# Editing a nanobody against a DUF1653 domain-containing protein

The starting design is a nanobody (VHH) that sits against helices and loops near the C-terminal end of its target, a DUF1653 domain-containing protein, using all three CDR loops and part of its framework.

Target sequence: MNDKITLGKYRHYKGNEYYVEDVARHSEDLSYLVVYRCLYGEFGLWVRPLEMFLEDVTIDGVVQPRFAYQGPLTSADIDAMPEAVRAKVLANQ

Starting nanobody: QVQLQESGGGLVQAGGSLRLSCAASGNISSDDYMGWYRQAPGKEREFVAAIGGSGSTYYADSVKGRFTISRDNAKNTVYLQMNSLKPEDTAVYYCASTLTRYWGQGTQVTVSS

Here is the predicted structure of the unmutated complex.
């Protein structure tokens, strides 16, 4: 289940990018949650159910991933982070 | 597939200097962040320094002004120049391809008082 998600950069079908940092387990129902960070705005940290993160969506008749894997973070991604966020990302490697 | 090999560790007196090297074999992107981390016995691994493909550098506060990270992309090698060494710098130092999460085996640095 959590082995089915590659940590790294993803693009949401609306165009924004996110960093999937980890997968956590919901303590009440034991479901898996994707832990991911916005690569824009305030770089906020969010969670979403694993199956919803991995699902396809249909937009104007076209089936596509809700979040499409793009590879690991790049140097440009790191350089664009606020200092506090960058420090956490670099330290947690 | 990437392999990282650290060298240059050893025993040095406080106030001394060492230069660590990290040679990469395999295909590392020049855009990747390369970093140095260290782990002292009984402590968690901690960030020391990182260098990006553009030459951007970042340092932990505890080493800022004393340590300098650099890279030679033609040789696929990253360096850590460590000056004004303190006993607190004693640790196993690991090289990492930070964003793709490849790790070296580590090199011991011991700073005697």
């Amino acid at each position: 289940m959590n082995d089915k998600i590659t940590l790294g950069k993803y693009r949401h079908y609306k165009g924004n990018e996110y960093y999937v940092e980890d997968v956590a387990r919901h303590s009440e129902d034991l479901s898996y949650l994707v832990v991911y960070r916005c690569l824009y705005g305030e770089f906020g940290l969010w969670v979403r159910p694993l199956e919803m993160f991995l699902e396809d969506v249909t937009i104007d008749g076209v089936v596509q991933p809700r979040f499409a894997y793009q590879g690991p973070l790049t140097s440009a991604d790191i350089d664009a982070m606020p200092e506090a966020v960058r420090a956490k990302v670099l330290a947690n490697q | 597939q990437v392999q990282l090999q650290e060298s240059g560790g050893g025993l040095v007196q406080a106030g001394g200097s060492l230069r660590l090297s990290c040679a990469a074999s395999g295909n590392i992107s020049s855009d990747d962040y390369m970093g140095w981390y260290r782990q002292a016995p009984g402590k968690e691994r901690e960030f020391v320094a990182a260098i990006g493909g553009s030459g951007s550098t970042y340092y932990a506060d505890s080493v800022k002004g004393r340590f300098t990270i650099s890279r030679d992309n033609a040789k696929n090698t990253v360096y850590l120049q460590m000056n004004s060494l303190k006993p607190e710098d004693t640790a196993v130092y690991y090289c990492a391809s930070t964003l793709t999460r490849y790790w070296g085996q580590g090199t011991q640095v011991t700073v005697s008082s």

Numbering runs sequentially along each chain, not by an antibody scheme. All structures and changes in binding described here are predictions rather than measurements.

In CDR1, Y33 rests against target S75 and I78. It also hydrogen-bonds to target D79, as do S54, S56 and Y58 of CDR2. Binder Y37, F47, A50 and Y58 surround target L90. In CDR3, T98 meets target Q93, L99 lies against target L73, T74 and I78, and T100 touches target P72.

Each variant is made from, and compared with, the parent sequence, meaning the best design so far.

## A50Y

Q: What happens when A50 in CDR2 becomes tyrosine?

A: A50Y is predicted to impair binding. Alanine sits against target L90, whereas the variant has no reliable modelled placement. A phenol ring is probably too bulky for a space that suits a methyl group.

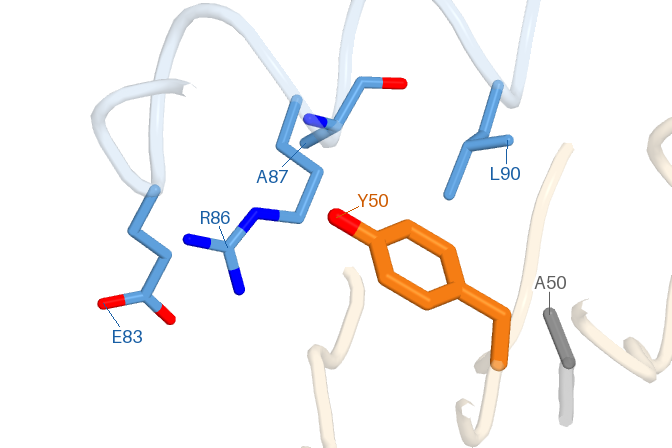
A50Y near target R86, A87 and L90, with the old side chain gray, the new one orange and target residues blue. Each close-up shows one of several predicted models, with close polar atoms joined by dashes; the description keeps to bonds found in a majority of the models.

## G52S

Q: How does serine compare with glycine at position 52 of CDR2?

A: G52S ranks worse. Glycine only grazes target S75, and with serine the binding arrangement becomes uncertain. So faint a contact explains little; the loop may need glycine's flexibility or small size.

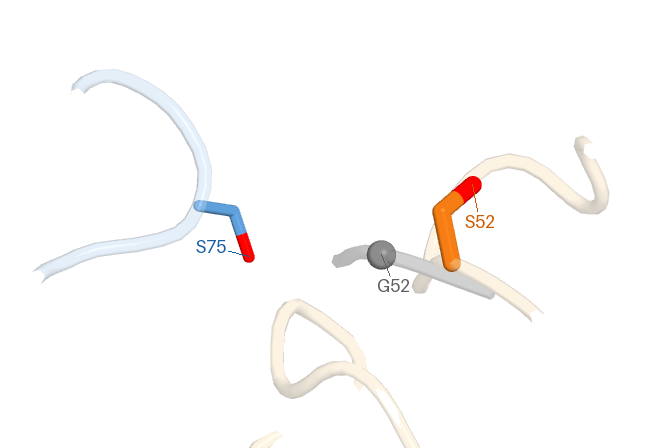
G52S beside target S75.

## Y33E and G52A

Q: What follows from pairing glutamate at CDR1 position 33 with alanine at 52?

A: Predicted binding is weaker with Y33E and G52A, and no dependable complex emerges. Glutamate removes the ring that lies against target S75 and I78 and might repel target D79, while alanine could strain CDR2. Their effects cannot be separated.

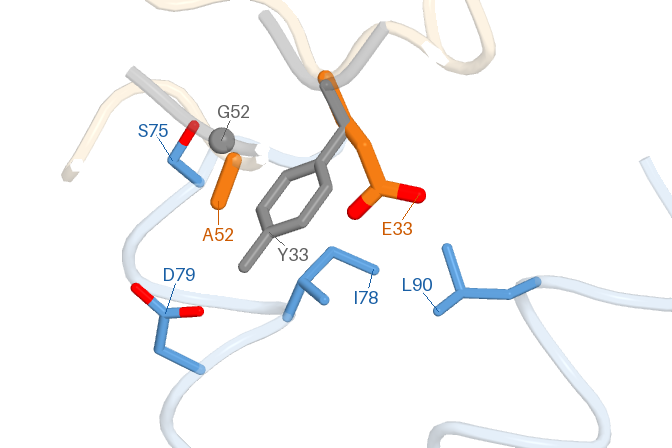
Y33E and G52A laid onto the parent's pose, near target S75, I78 and D79.

## T100S

Q: Does removing a methyl group from T100 in CDR3 matter?

A: T100S ranks about the same and is not kept. Threonine touches target P72, while serine holds no lasting contact, suggesting that this interaction contributes little.

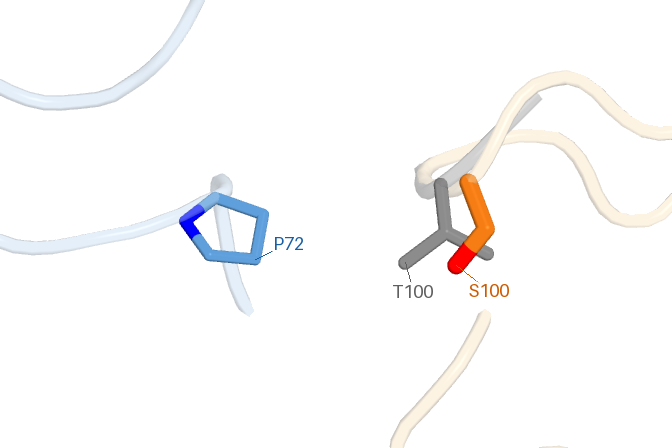
T100S beside target P72.

## Y33R

Q: How does positively charged arginine fare at position 33?

A: The predicted effect of Y33R is negative. Tyrosine contacts target S75, I78 and D79, but the arginine variant cannot be placed with confidence. Although its charge complements D79, a long, charged side chain may fit poorly beside nonpolar I78.

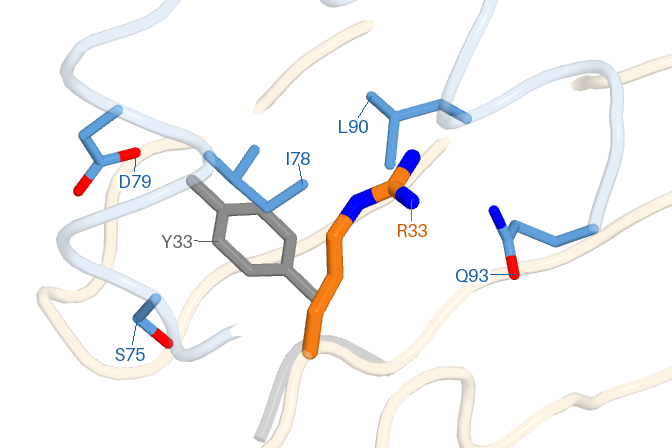
Y33R laid onto the parent's pose, near target S75, I78 and D79.

## G53D and Y58W

Q: What do aspartate at 53 and tryptophan at 58 do together in CDR2?

A: G53D with Y58W ranks worse, leaving the new contacts uncertain. In the parent sequence, the G53 backbone hydrogen-bonds to target S75, and Y58 bonds to target D79 while resting on R86 and L90. Aspartate could disturb the loop and tryptophan lacks the hydroxyl, so either edit may be responsible.

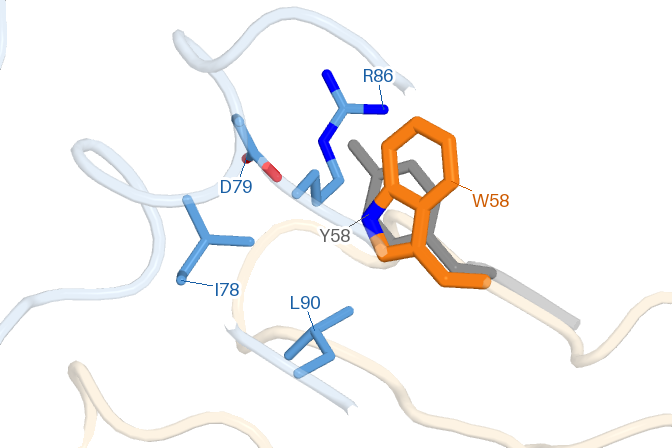
Y58W among target I78, D79, R86 and L90.

## Y33V

Q: What if the ring at position 33 gives way to a small, branched valine?

A: Predicted binding is much stronger with Y33V, which enters the parent sequence. Valine keeps the contacts with target S75 and I78 but gives up the hydrogen bond to D79. Elsewhere, binder D31 gains contact with target T74, binder Y58 reaches target I78, and framework K64 forms a salt bridge with target E83.

Binder A50 loses touch with target L90, and two more hydrogen bonds go: one of D31's to target S75, and R101's to target Y19. A compact nonpolar residue plausibly lets the whole interface settle into a better fit.

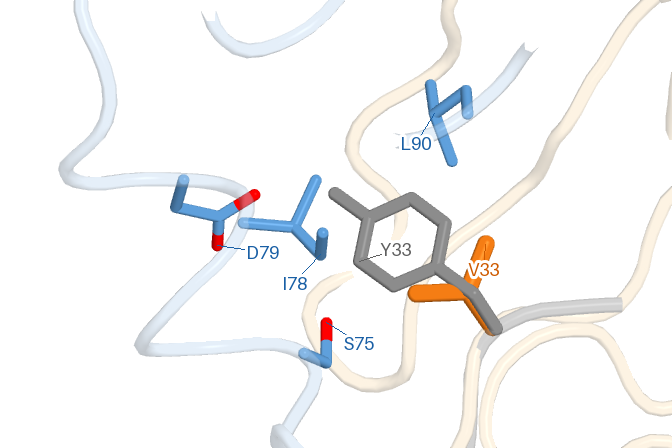
Y33V near target S75, I78, D79 and L90.

## S56R

Q: What does arginine do at CDR2 position 56, next to target D79?

A: S56R leaves predicted binding essentially unchanged, so the parent sequence keeps serine. Serine now only brushes D79, and arginine lies against it without forming a salt bridge. The added contact seems to count for little.

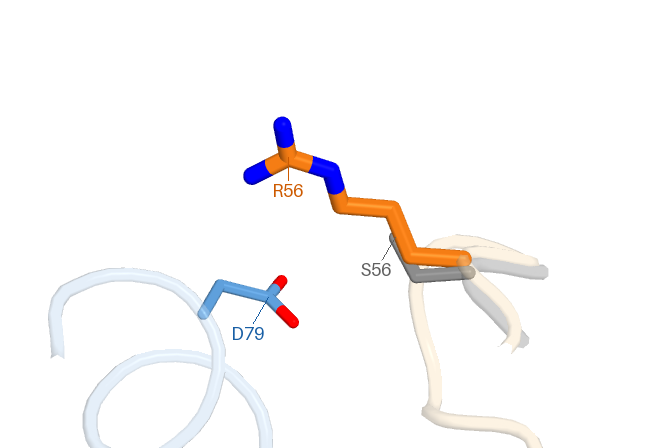
S56R beside target D79.

## V33G

Q: What happens when position 33 shrinks to glycine?

A: V33G ranks far worse and yields no trustworthy pose. Glycine has no side chain to replace valine's against target S75 and I78, and it may loosen CDR1. Some nonpolar bulk appears necessary here.

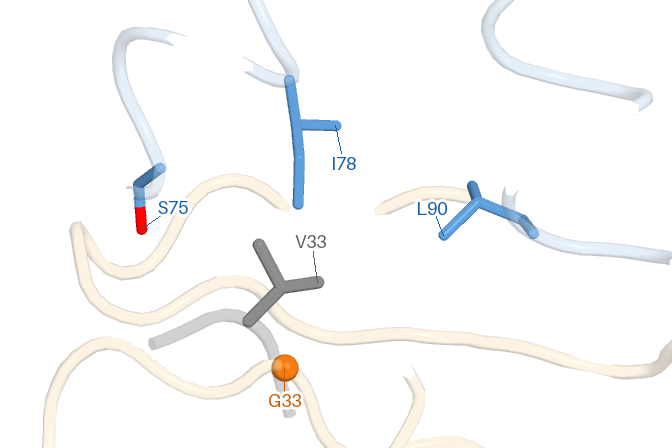
V33G near target S75, I78 and L90.

## T98N

Q: How does asparagine compare with threonine at CDR3 position 98?

A: T98N is predicted to impair binding severely. Threonine rests against target Q93, whereas the variant has no well-defined placement. Asparagine is more polar and lacks threonine's branching next to the backbone, which may support packing or loop shape.

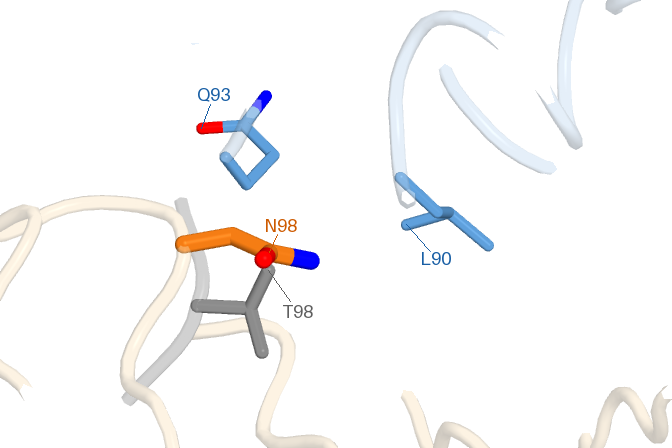
T98N near target L90 and Q93.

## Y58D and T100Y

Q: What results from aspartate at 58 combined with tyrosine at 100?

A: The predicted effect of Y58D with T100Y is strongly negative, and the complex becomes uncertain. Y58 in the parent sequence contacts target I78, D79, R86 and L90, while T100 touches only P72. Losing the ring and placing a negative charge near D79 is the likelier cause, though this variant isolates neither edit.

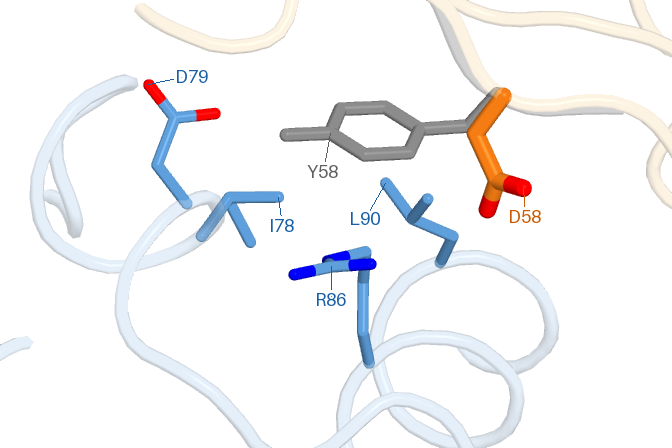
Y58D laid onto the parent's pose, among target I78, D79, R86 and L90.

## L99W

Q: How does tryptophan fare in place of L99 in CDR3?

A: Predicted binding is much weaker with L99W. Leucine fits against target L73, T74 and I78, but no convincing arrangement is found with tryptophan. Its fused rings are probably too large or awkwardly shaped for this site.

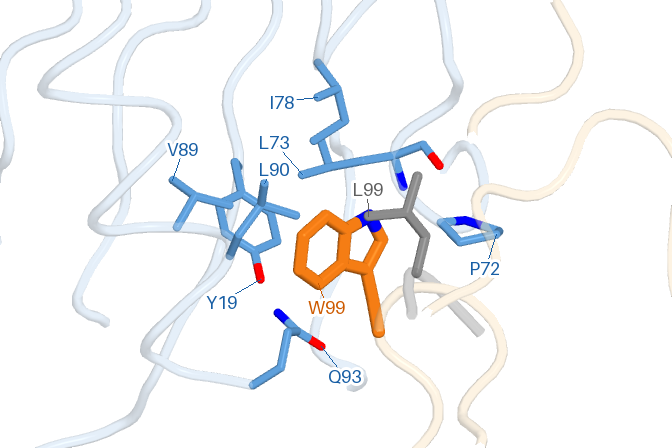
L99W near target L73, I78, V89 and L90.

## L99F

Q: What about phenylalanine at the same position?

A: L99F is predicted to improve binding and joins Y33V in the parent sequence. The ring keeps target L73 and I78, leaves T74, and reaches V89 and Q93. Binder Y37 gains contact with target Q93 and binder A50 regains target L90, although V33 loses target I78. A single flat ring seems to span this largely hydrophobic patch without crowding it.

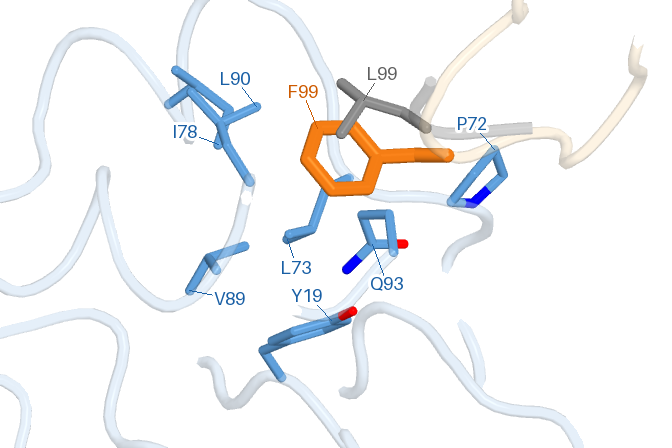
L99F near target L73, I78, V89 and Q93.

## S56R with F99 in place

Q: What does arginine at 56 do in this parent sequence?

A: S56R again ranks about the same and is not carried forward. Arginine makes fuller contact with target D79 than serine does, but also approaches the positive target R86. Attraction and repulsion may offset each other.

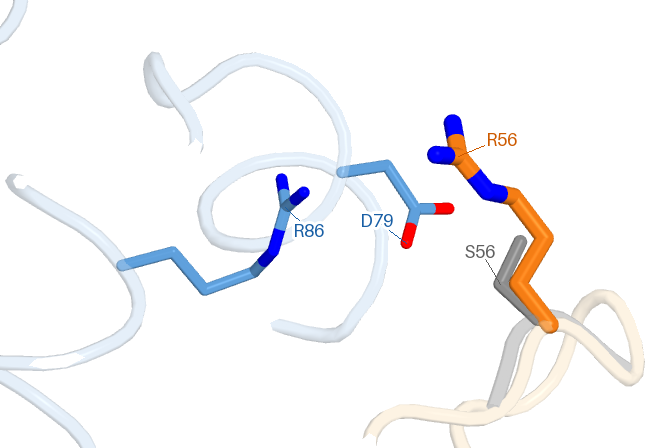
S56R near target D79 and R86.

## Y58I

Q: What happens when Y58 becomes nonpolar isoleucine?

A: Y58I ranks far worse, with no reliable pose. Isoleucine cannot reproduce tyrosine's hydrogen bond to target D79 and probably covers target I78, R86 and L90 less well. Hydrophobicity alone appears insufficient.

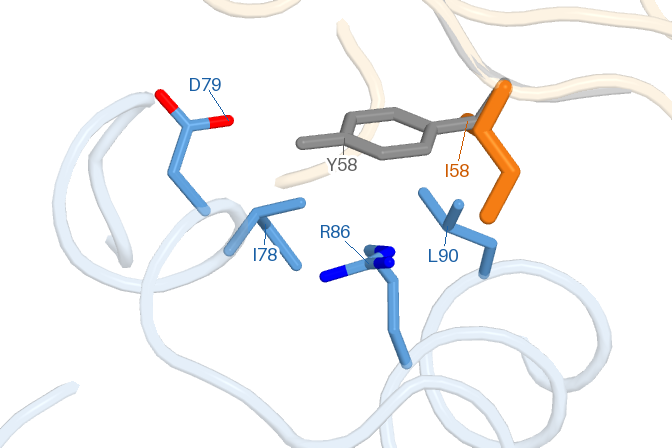
Y58I laid onto the parent's pose, among target I78, D79, R86 and L90.

## Y58W

Q: How does tryptophan at 58 fare as a single edit?

A: Y58W is predicted to impair binding. Tryptophan retains target I78, R86 and L90 and adds S75, but loses the hydrogen bond to D79. Binder S56 now bonds to D79 and F99 reaches L90, while binder D31 loses its hold on target T74 and S75, and A50 parts from L90. An aromatic ring seems to preserve the pose, with tyrosine's size and hydroxyl fitting better.

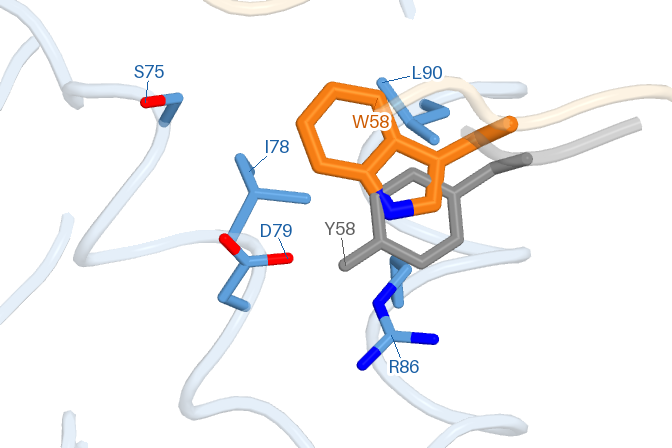
Y58W among target S75, I78, D79, R86 and L90.

## F99D

Q: What does aspartate do at position 99?

A: F99D has a strongly negative predicted effect. Phenylalanine lies against target L73, I78, V89 and Q93, whereas the variant finds no credible placement. Burying a short, charged side chain among mostly nonpolar neighbours is likely costly.

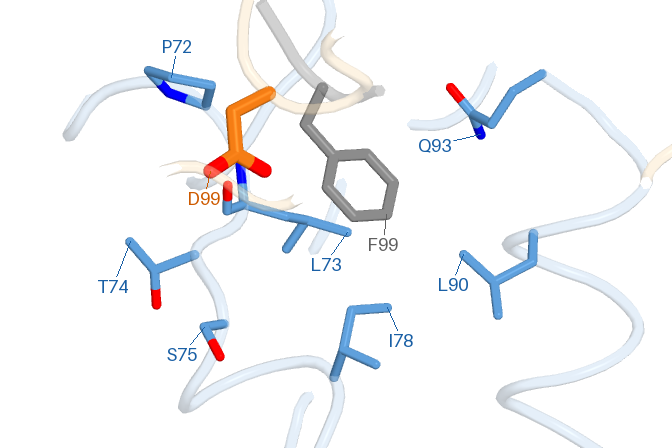
F99D laid onto the parent's pose, near target L73, I78, L90 and Q93.

## S56R and T98I

Q: What follows when arginine at 56 comes with isoleucine at 98?

A: Predicted binding is stronger with S56R and T98I, and both enter the parent sequence. R56 lies against target D79, which serine only grazes, I98 keeps threonine's contact with target Q93, and binder F99 gains target L90.

Because S56R alone is neutral in the same background, T98I probably makes the difference, though it could depend on R56. Isoleucine retains threonine's branching and adds nonpolar surface, perhaps helping to seat the neighbouring ring.

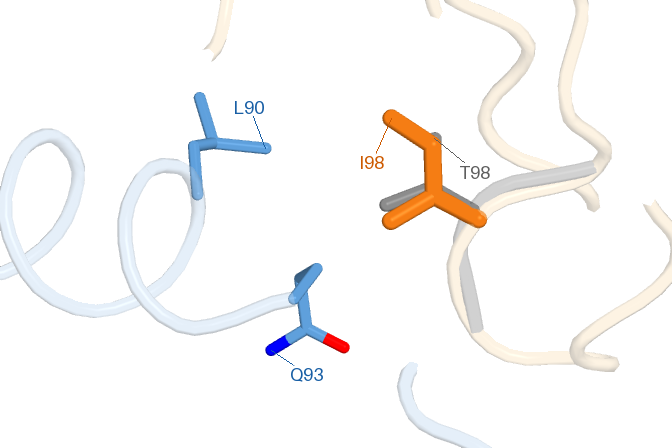
T98I near target L90 and Q93.

## T100Y

Q: What does tyrosine at 100 do as a single edit?

A: The predicted effect of T100Y is roughly neutral, so threonine stays. Both residues touch target P72, though with tyrosine binder F99 loses target L90 and binder R101 loses target L7. The position appears tolerant of different sizes.

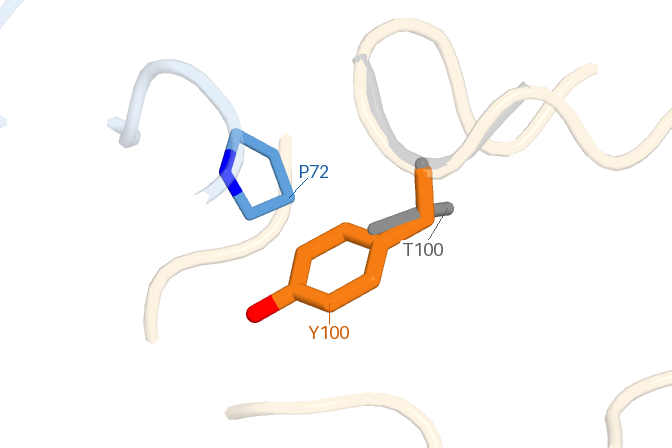
T100Y beside target P72.

## The resulting design

The best design carries Y33V, S56R, T98I and L99F. It ranks far better than the starting nanobody, and its interface is predicted with confidence.

Final nanobody: QVQLQESGGGLVQAGGSLRLSCAASGNISSDDVMGWYRQAPGKEREFVAAIGGSGRTYYADSVKGRFTISRDNAKNTVYLQMNSLKPEDTAVYYCASIFTRYWGQGTQVTVSS

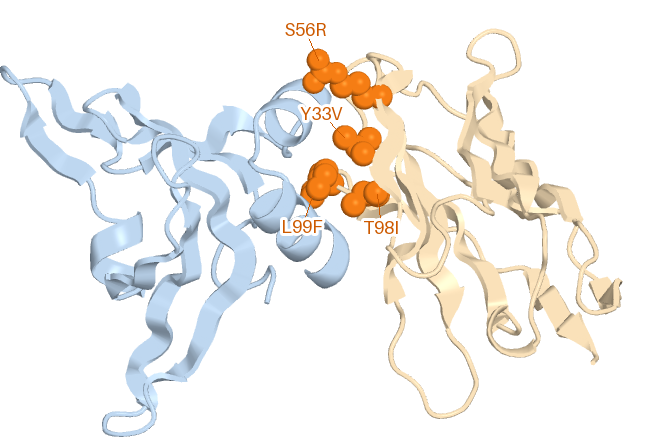
The whole final complex, with the target pale blue, the binder pale orange and the side chains changed by Y33V, S56R, T98I and L99F as orange spheres.

## What this target wants from a binder

The predictions favor a binder that covers the hydrophobic target residues L73, I78, V89 and L90 while hydrogen-bonding to target S75, D79 and Q93. Two binder aromatics are central: phenylalanine at 99 spans the hydrophobic patch, and tyrosine at 58 combines ring packing with a bond to D79. Branched nonpolar residues are preferred alongside them, with valine at 33 and isoleucine at 98, the latter seen only with R56.

The backbones of binder D31 and G53 hold target S75, S54 bonds to target D79, and binder Y37, R45, F47, R101 and W103 gather around target L90 and Q93. Binder positions 50 and 52 fare better as alanine and glycine than with the larger residues tried, while 56 and 100 tolerate change.

The predictions argue against charge at binder position 33 or 99, glycine at 33, asparagine at 98, tryptophan at 99, and every tested replacement of Y58. They favor nonpolar side chains matched in size to each site, since too much bulk and too little can both weaken predicted binding.